Substitutions in a minibinder against the copper chaperone PCu(A)C

The target was the copper chaperone PCu(A)C from Betaproteobacteria, and the starting design was a 63-residue minibinder. All structures here were modeled, so every effect on binding is a prediction, not a measurement.

Target sequence: MKFFAQWIVFMSVFLWTQQVFSQASNPIQISDAYARATSPGQVVGAGYLTISNLANTNDRLLSASFTRVGQVQIHEMKMEGDRMMMRELNGIEIPAKGSAQLKPGGNHLMFMQLKEPFKEGEVLQVQLQFEKAGKVDIKLPIKAIGHSGMGHSKNHSVHTK

Starting binder: MDEDREELRRLQREFERRYGMVPVDMTPYRMVFRNPNGRPPPPDEDIDYLIDRLYSVLLRMLR

The binder's second strand paired with the target backbone at M84 and M86, while binder F15 and M21 leaned against target M84. Its second helix lay across the neighboring surface, from target P104 and G105, past R36, to V43, V44 and H75. Each mutant was compared with the template, the best design up to that point. Substitutions always refer to the binder.

1. F33→T + D52→M + S56→T. F33 paired with the backbone of target M84 and touched M86, D52 formed a salt bridge with target R36, and S56 hydrogen-bonded to the backbone of target V43 and V44. The calculation strongly disfavored this mutant. No reliable binding pose emerged, so the loss could not be traced to any one substitution.

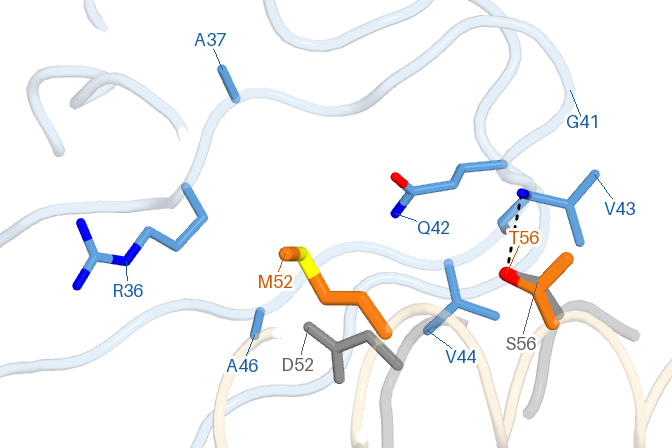
S56→T and D52→M near target R36, V43 and V44, with old side chains gray, new ones orange and target residues blue. These views use one predicted model apiece and draw its polar contacts as dashes; the text counts only contacts that most of the models share.

2. F15→A + M31→F + D46→I. F15 rested on target M84, M31 paired with target M86, and D46 hydrogen-bonded to target H147. Predicted affinity decreased. F31 kept the pairing, but A15 lost steady contact and I46 only lay against target G146. The lost hydrophobic cover or hydrogen bond may have contributed.

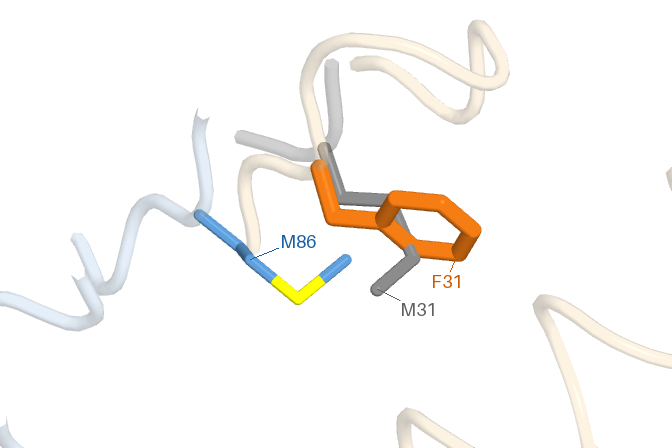
M31→F beside target M86.

3. Y29→E. This loop tyrosine grazed target M86 and R87. Predicted affinity increased, and the mutant became the template. E29 also made only glancing contact, now including target E88. Attraction to target R87 was conceivable, but the contacts did not explain the gain.

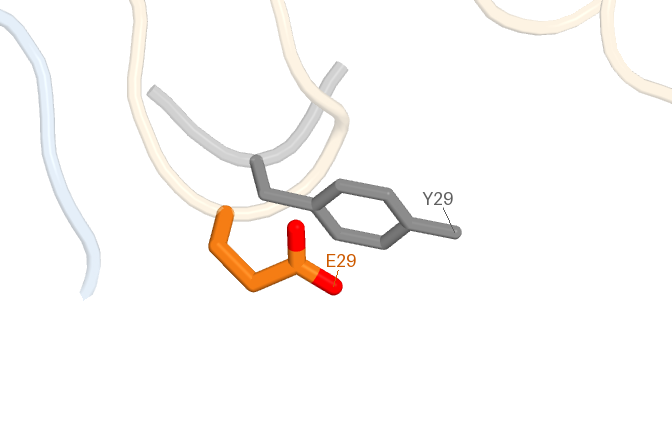
Y29→E, with no target residue close enough to be drawn.

4. E29→Q + R30→K + D52→E. E29 and R30 skirted the target strand around M86 and R87, and in this template D52 only brushed target Q42, V44, A46 and M110. Predicted affinity was lower, although E52 bridged to target R36 and hydrogen-bonded to Q42. Q29 and K30 stayed peripheral. Removing the charge at 29 or losing the bond from binder D46 to target H147 may have outweighed the new contacts.

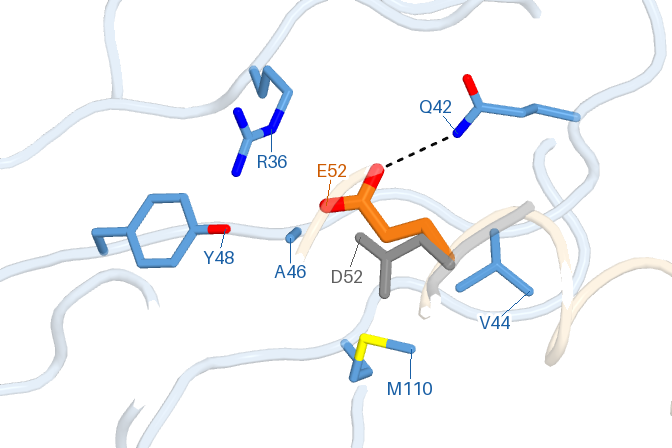
D52→E among target R36, Q42 and A46.

5. M21→L + I47→F + D52→A. M21 and I47 both lay against target M84, and D52 was in light contact near target V44. Predicted affinity decreased sharply. L21 held its contact, A52 stayed marginal, and F47 met target M77 instead of M84. Binder F15 also left target M84, suggesting a disturbed hydrophobic cluster.

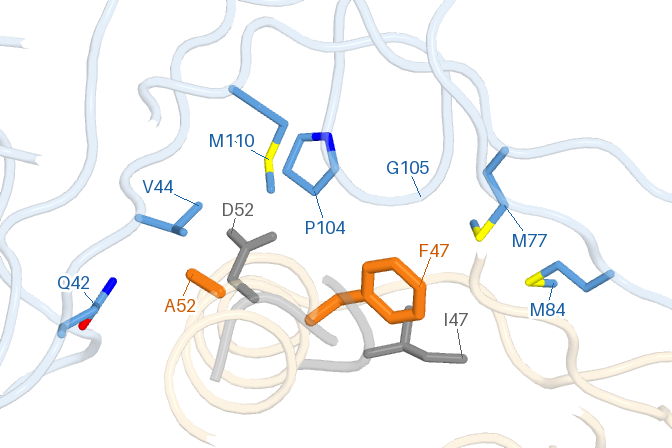
I47→F and D52→A with target V44, M77 and M84.

6. R30→W. The arginine lightly touched target M85, M86 and R87. Predicted affinity was essentially unchanged, and the template stayed. W30 settled against target R87, so this edge position appeared to tolerate a large ring without profiting from it.

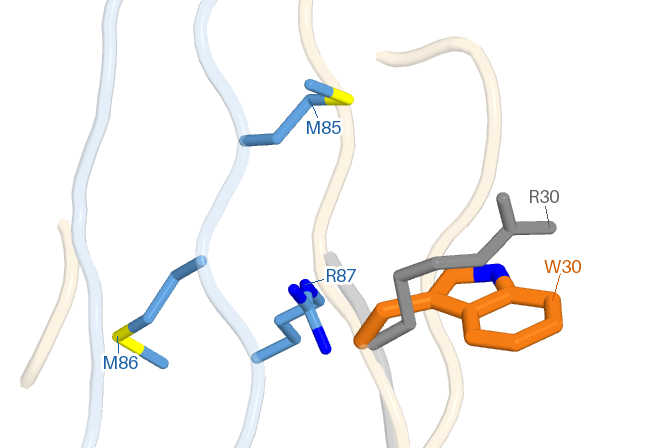
R30→W beside target M85, M86 and R87.

7. P43→M + Y49→D. Loop residue P43 had no steady contact in this template, while Y49 lay against target R36 and I145 and hydrogen-bonded to S39. The calculation favored the pair, and both were carried forward. M43 reached target M77, M79, M84 and G105, and D49 formed a salt bridge with target R36. A flexible nonpolar chain among methionines and an acid beside an arginine were both plausible gains.

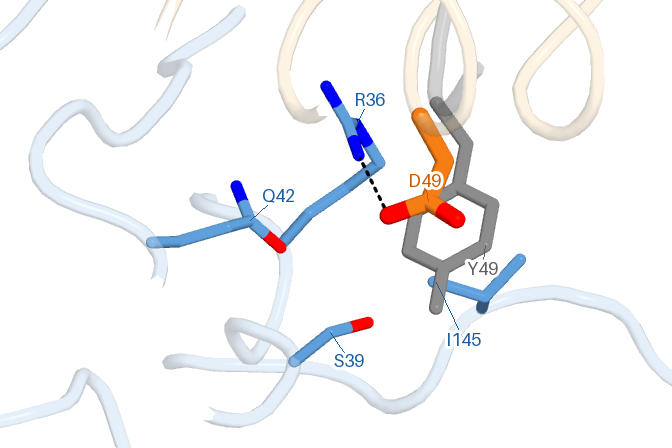
Y49→D near target R36, S39 and I145.

8. L59→Y. The leucine, late in the second helix, rested on target V43. Predicted affinity was much lower. Y59 added contact with target M112 and a hydrogen bond to Q113, but binder M43 lost target M79 and M84. The larger ring may have shifted the binder at the expense of distant packing.

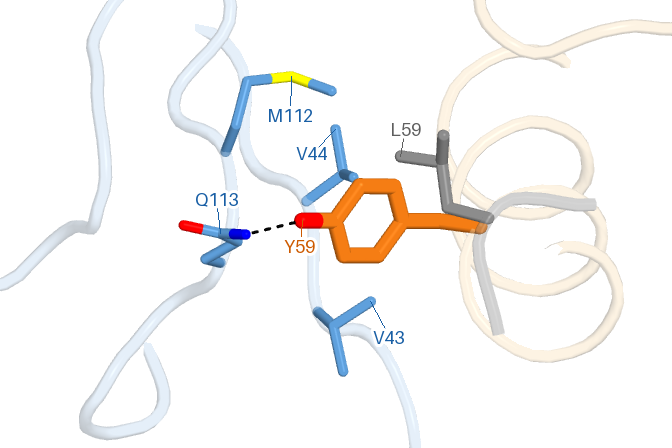
L59→Y with target V43, M112 and Q113.

9. P41→F + D52→N. P41 touched target M79 and M84, while D52 now bridged to target R36 and touched V44 and M110. This mutant was disfavored by the calculation. N52 kept only target M110. F41 met target M77, M79 and M84, the very residues that binder M43 lost, so the ring may have displaced a better-fitting neighbor.

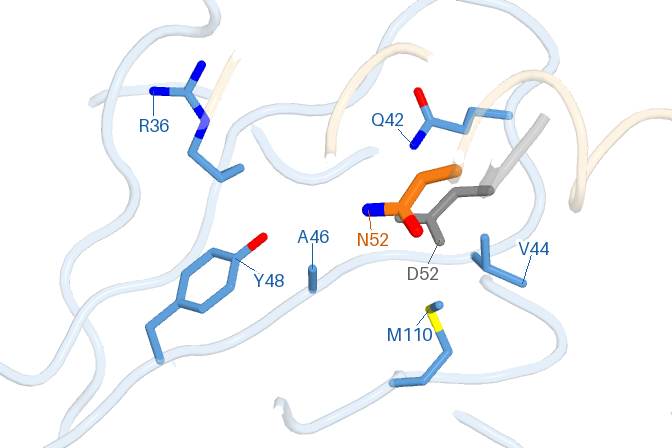
D52→N near target R36, V44 and M110.

10. R30→S + M31→E. R30 sat at the interface edge, and M31 met target M86 through both backbone pairing and packing. A large decrease in predicted affinity followed. S30 made no steady contact, and E31 kept the pairing but lost the packing. A carboxylate probably suited the nonpolar target methionine poorly, though that substitution was not tested alone.

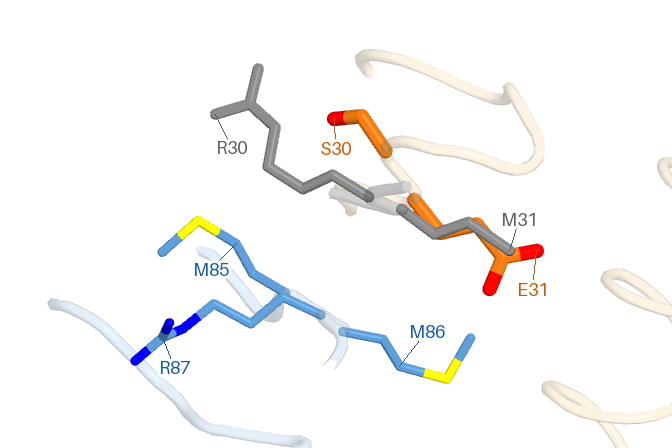
M31→E and R30→S along target M85, M86 and R87.

11. D25→N. This first-strand aspartate had no steady target contact. Predicted affinity held level, and the template was kept. N25 was equally uninvolved, consistent with a charge that mattered little away from the interface.

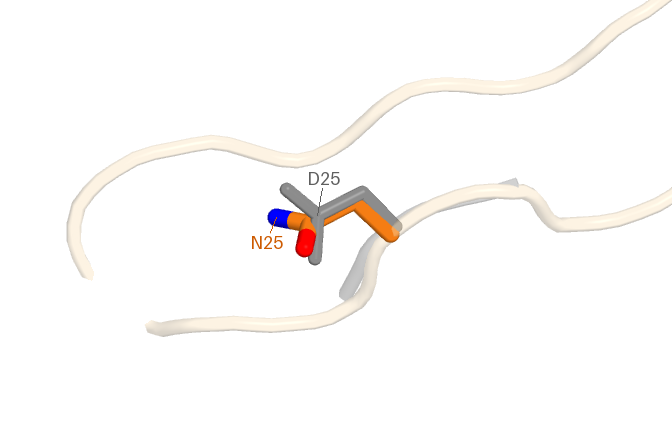
D25→N, with no target residue near enough to appear.

12. D52→V. The aspartate bridged to target R36 and touched V44 and M110. The calculation showed no clear preference, so D52 stayed. V52 touched only target M110, while binder D48 took up a salt bridge with target R36. Neighboring acids apparently could cover for this one.

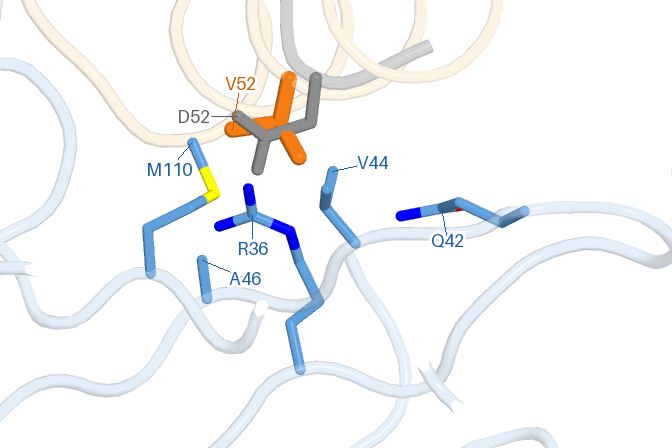
D52→V with target R36, V44 and M110.

13. D49→Y. The aspartate paired with target R36 and touched I145. Predicted affinity decreased. Y49 regained its packing and its hydrogen bond to target S39, but gave up the salt bridge. This reversal isolated position 49 and suggested that the acid had contributed to the gain in mutant 7.

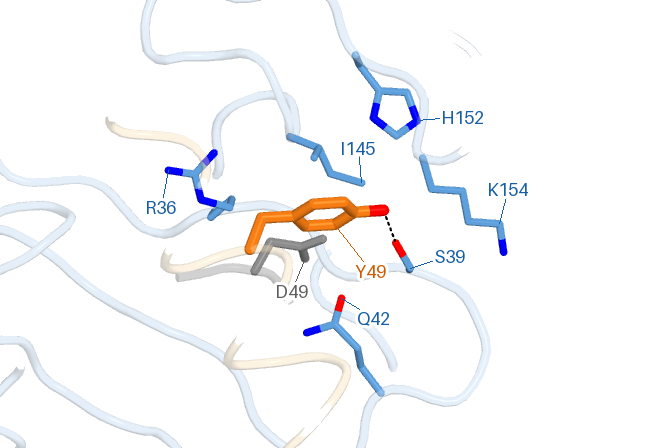
D49→Y near target R36, S39 and I145.

14. D48→F. D48 hydrogen-bonded to target Y48 and the backbone of G105, and touched P104. The calculation disfavored the substitution. F48 lay against target M77, P104 and G105 and bonded to R36 through its backbone, but lost both earlier hydrogen bonds. Binder M43 lost target M77, hinting that the site was too tight for a ring.

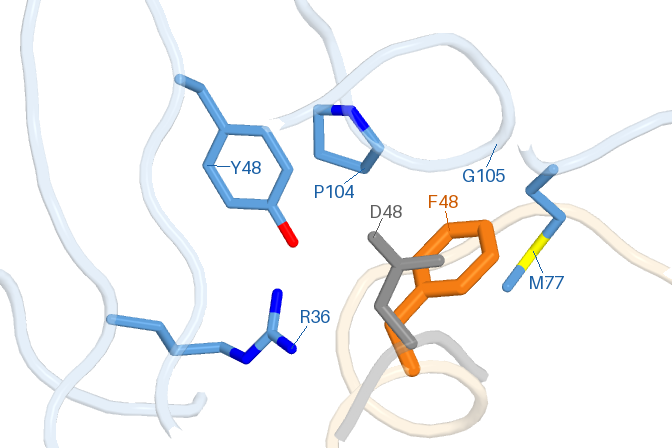
D48→F among target Y48, M77, P104 and G105.

15. I47→W. The isoleucine sat against target M84. Predicted affinity was lower with tryptophan. W47 touched target M77 and M84, but binder M21, M31 and M43 each lost contact with a target methionine. As with F47, an aromatic ring seemed to unsettle the surrounding cluster.

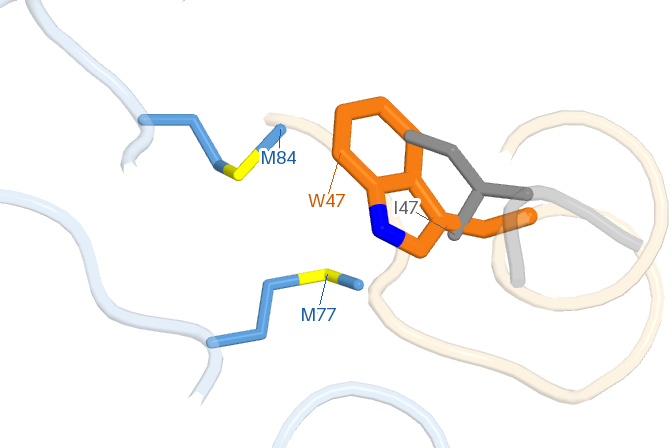
I47→W between target M77 and M84.

16. D44→N + R63→Q. D44 grazed target P104 and G105, and the terminal R63 grazed target Q113. Predicted affinity scarcely moved, and neither substitution was adopted here. N44 stayed marginal and Q63 had no steady contact, so neither charge appeared important.

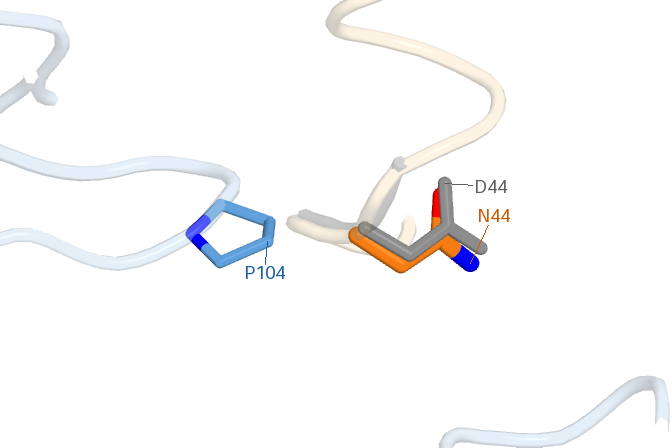
D44→N beside target P104.

17. R30→Q + I47→S. R30 bordered the paired target strand, and I47 touched target M84. The mutant had lower predicted affinity. Q30 met target R87, but S47 lost steady contact and binder M43 left the target methionines. Serine was probably too small and polar to support that cluster, although the two substitutions were not separated.

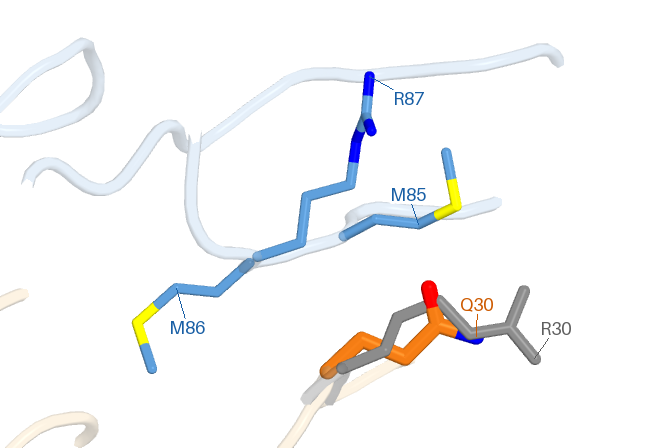
R30→Q along target M85, M86 and R87.

18. D48→S + L58→V + R63→Q. D48 bonded to target Y48 and G105, L58 had no steady contact, and R63 grazed target Q113. Predicted affinity was higher, and all three entered the template. S48 kept its hold on target P104 and G105, lost Y48, and bonded to R36 through its backbone. Binder F15 and F33 regained packing with target M84. V58 and Q63 made no steady contact, so a compact polar residue at 48 was a plausible but unproven cause.

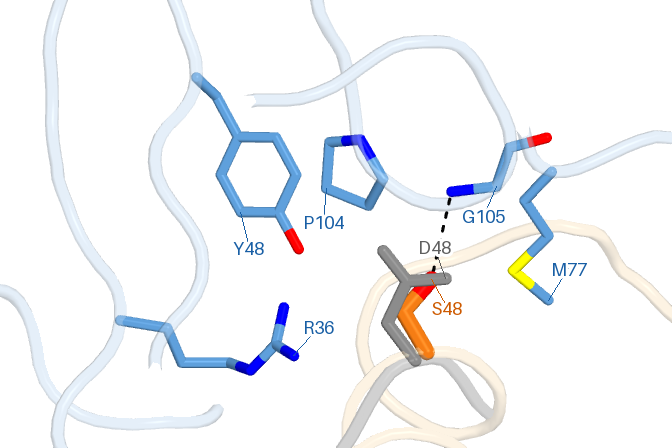
D48→S near target R36, P104 and G105.

19. S48→H + Y55→M. S48 touched target R36, P104 and G105, and Y55 spread over target V44, H75, M86, M110 and M112. The pair was heavily disfavored by the calculation. H48 hydrogen-bonded to target Y48 and H108 but abandoned the serine's partners, while M55 no longer reached target M110 or M112. Added bulk at 48, reduced coverage at 55, or both could have been responsible.

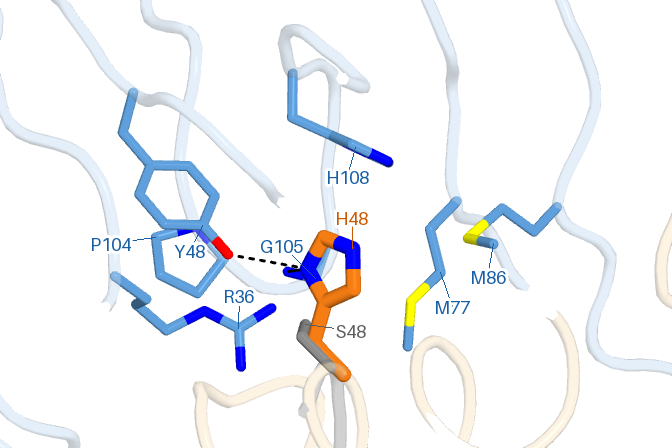
S48→H with target Y48, M77 and H108.

Mutant 18 was the best design overall. It carried Y29→E + P43→M + D48→S + Y49→D + L58→V + R63→Q, with a confidently modeled interface and far higher predicted affinity than the start.

Final binder: MDEDREELRRLQREFERRYGMVPVDMTPERMVFRNPNGRPPPMDEDISDLIDRLYSVVLRMLQ

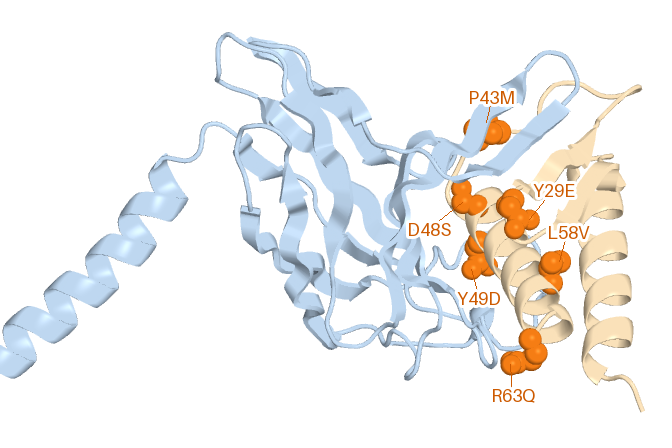
The final complex, with the target pale blue, the binder pale orange and side chains that differ from the start as orange spheres.

For this target, the predictions favor a binder strand that pairs with target M84 and M86, backed by nonpolar side chains covering the methionine-rich surface from M77 to M86. Binder F15, M21, M31, F33, M43, I47 and I51 supplied that cover, with a medium aliphatic residue preferred at 47. Along the helix, they favor an acid at 49 facing target R36 and a small polar residue at 48 beside target G105, while the acid at 52 was replaceable by valine. The best design also kept the broad ring of Y55 over target H75, M110 and M112, S56 bonded to the target backbone, and L59 against target V43. Glutamate was favored over tyrosine at 29, for unclear reasons.

The predictions argue against aromatic bulk at binder positions 47, 48 and 59 and, less certainly, against a ring at 41, a charge at 31 or a small polar residue at 47. Larger side chains often gained local contacts while neighbors lost theirs, so a close fit across the whole interface appeared to matter more than extra reach.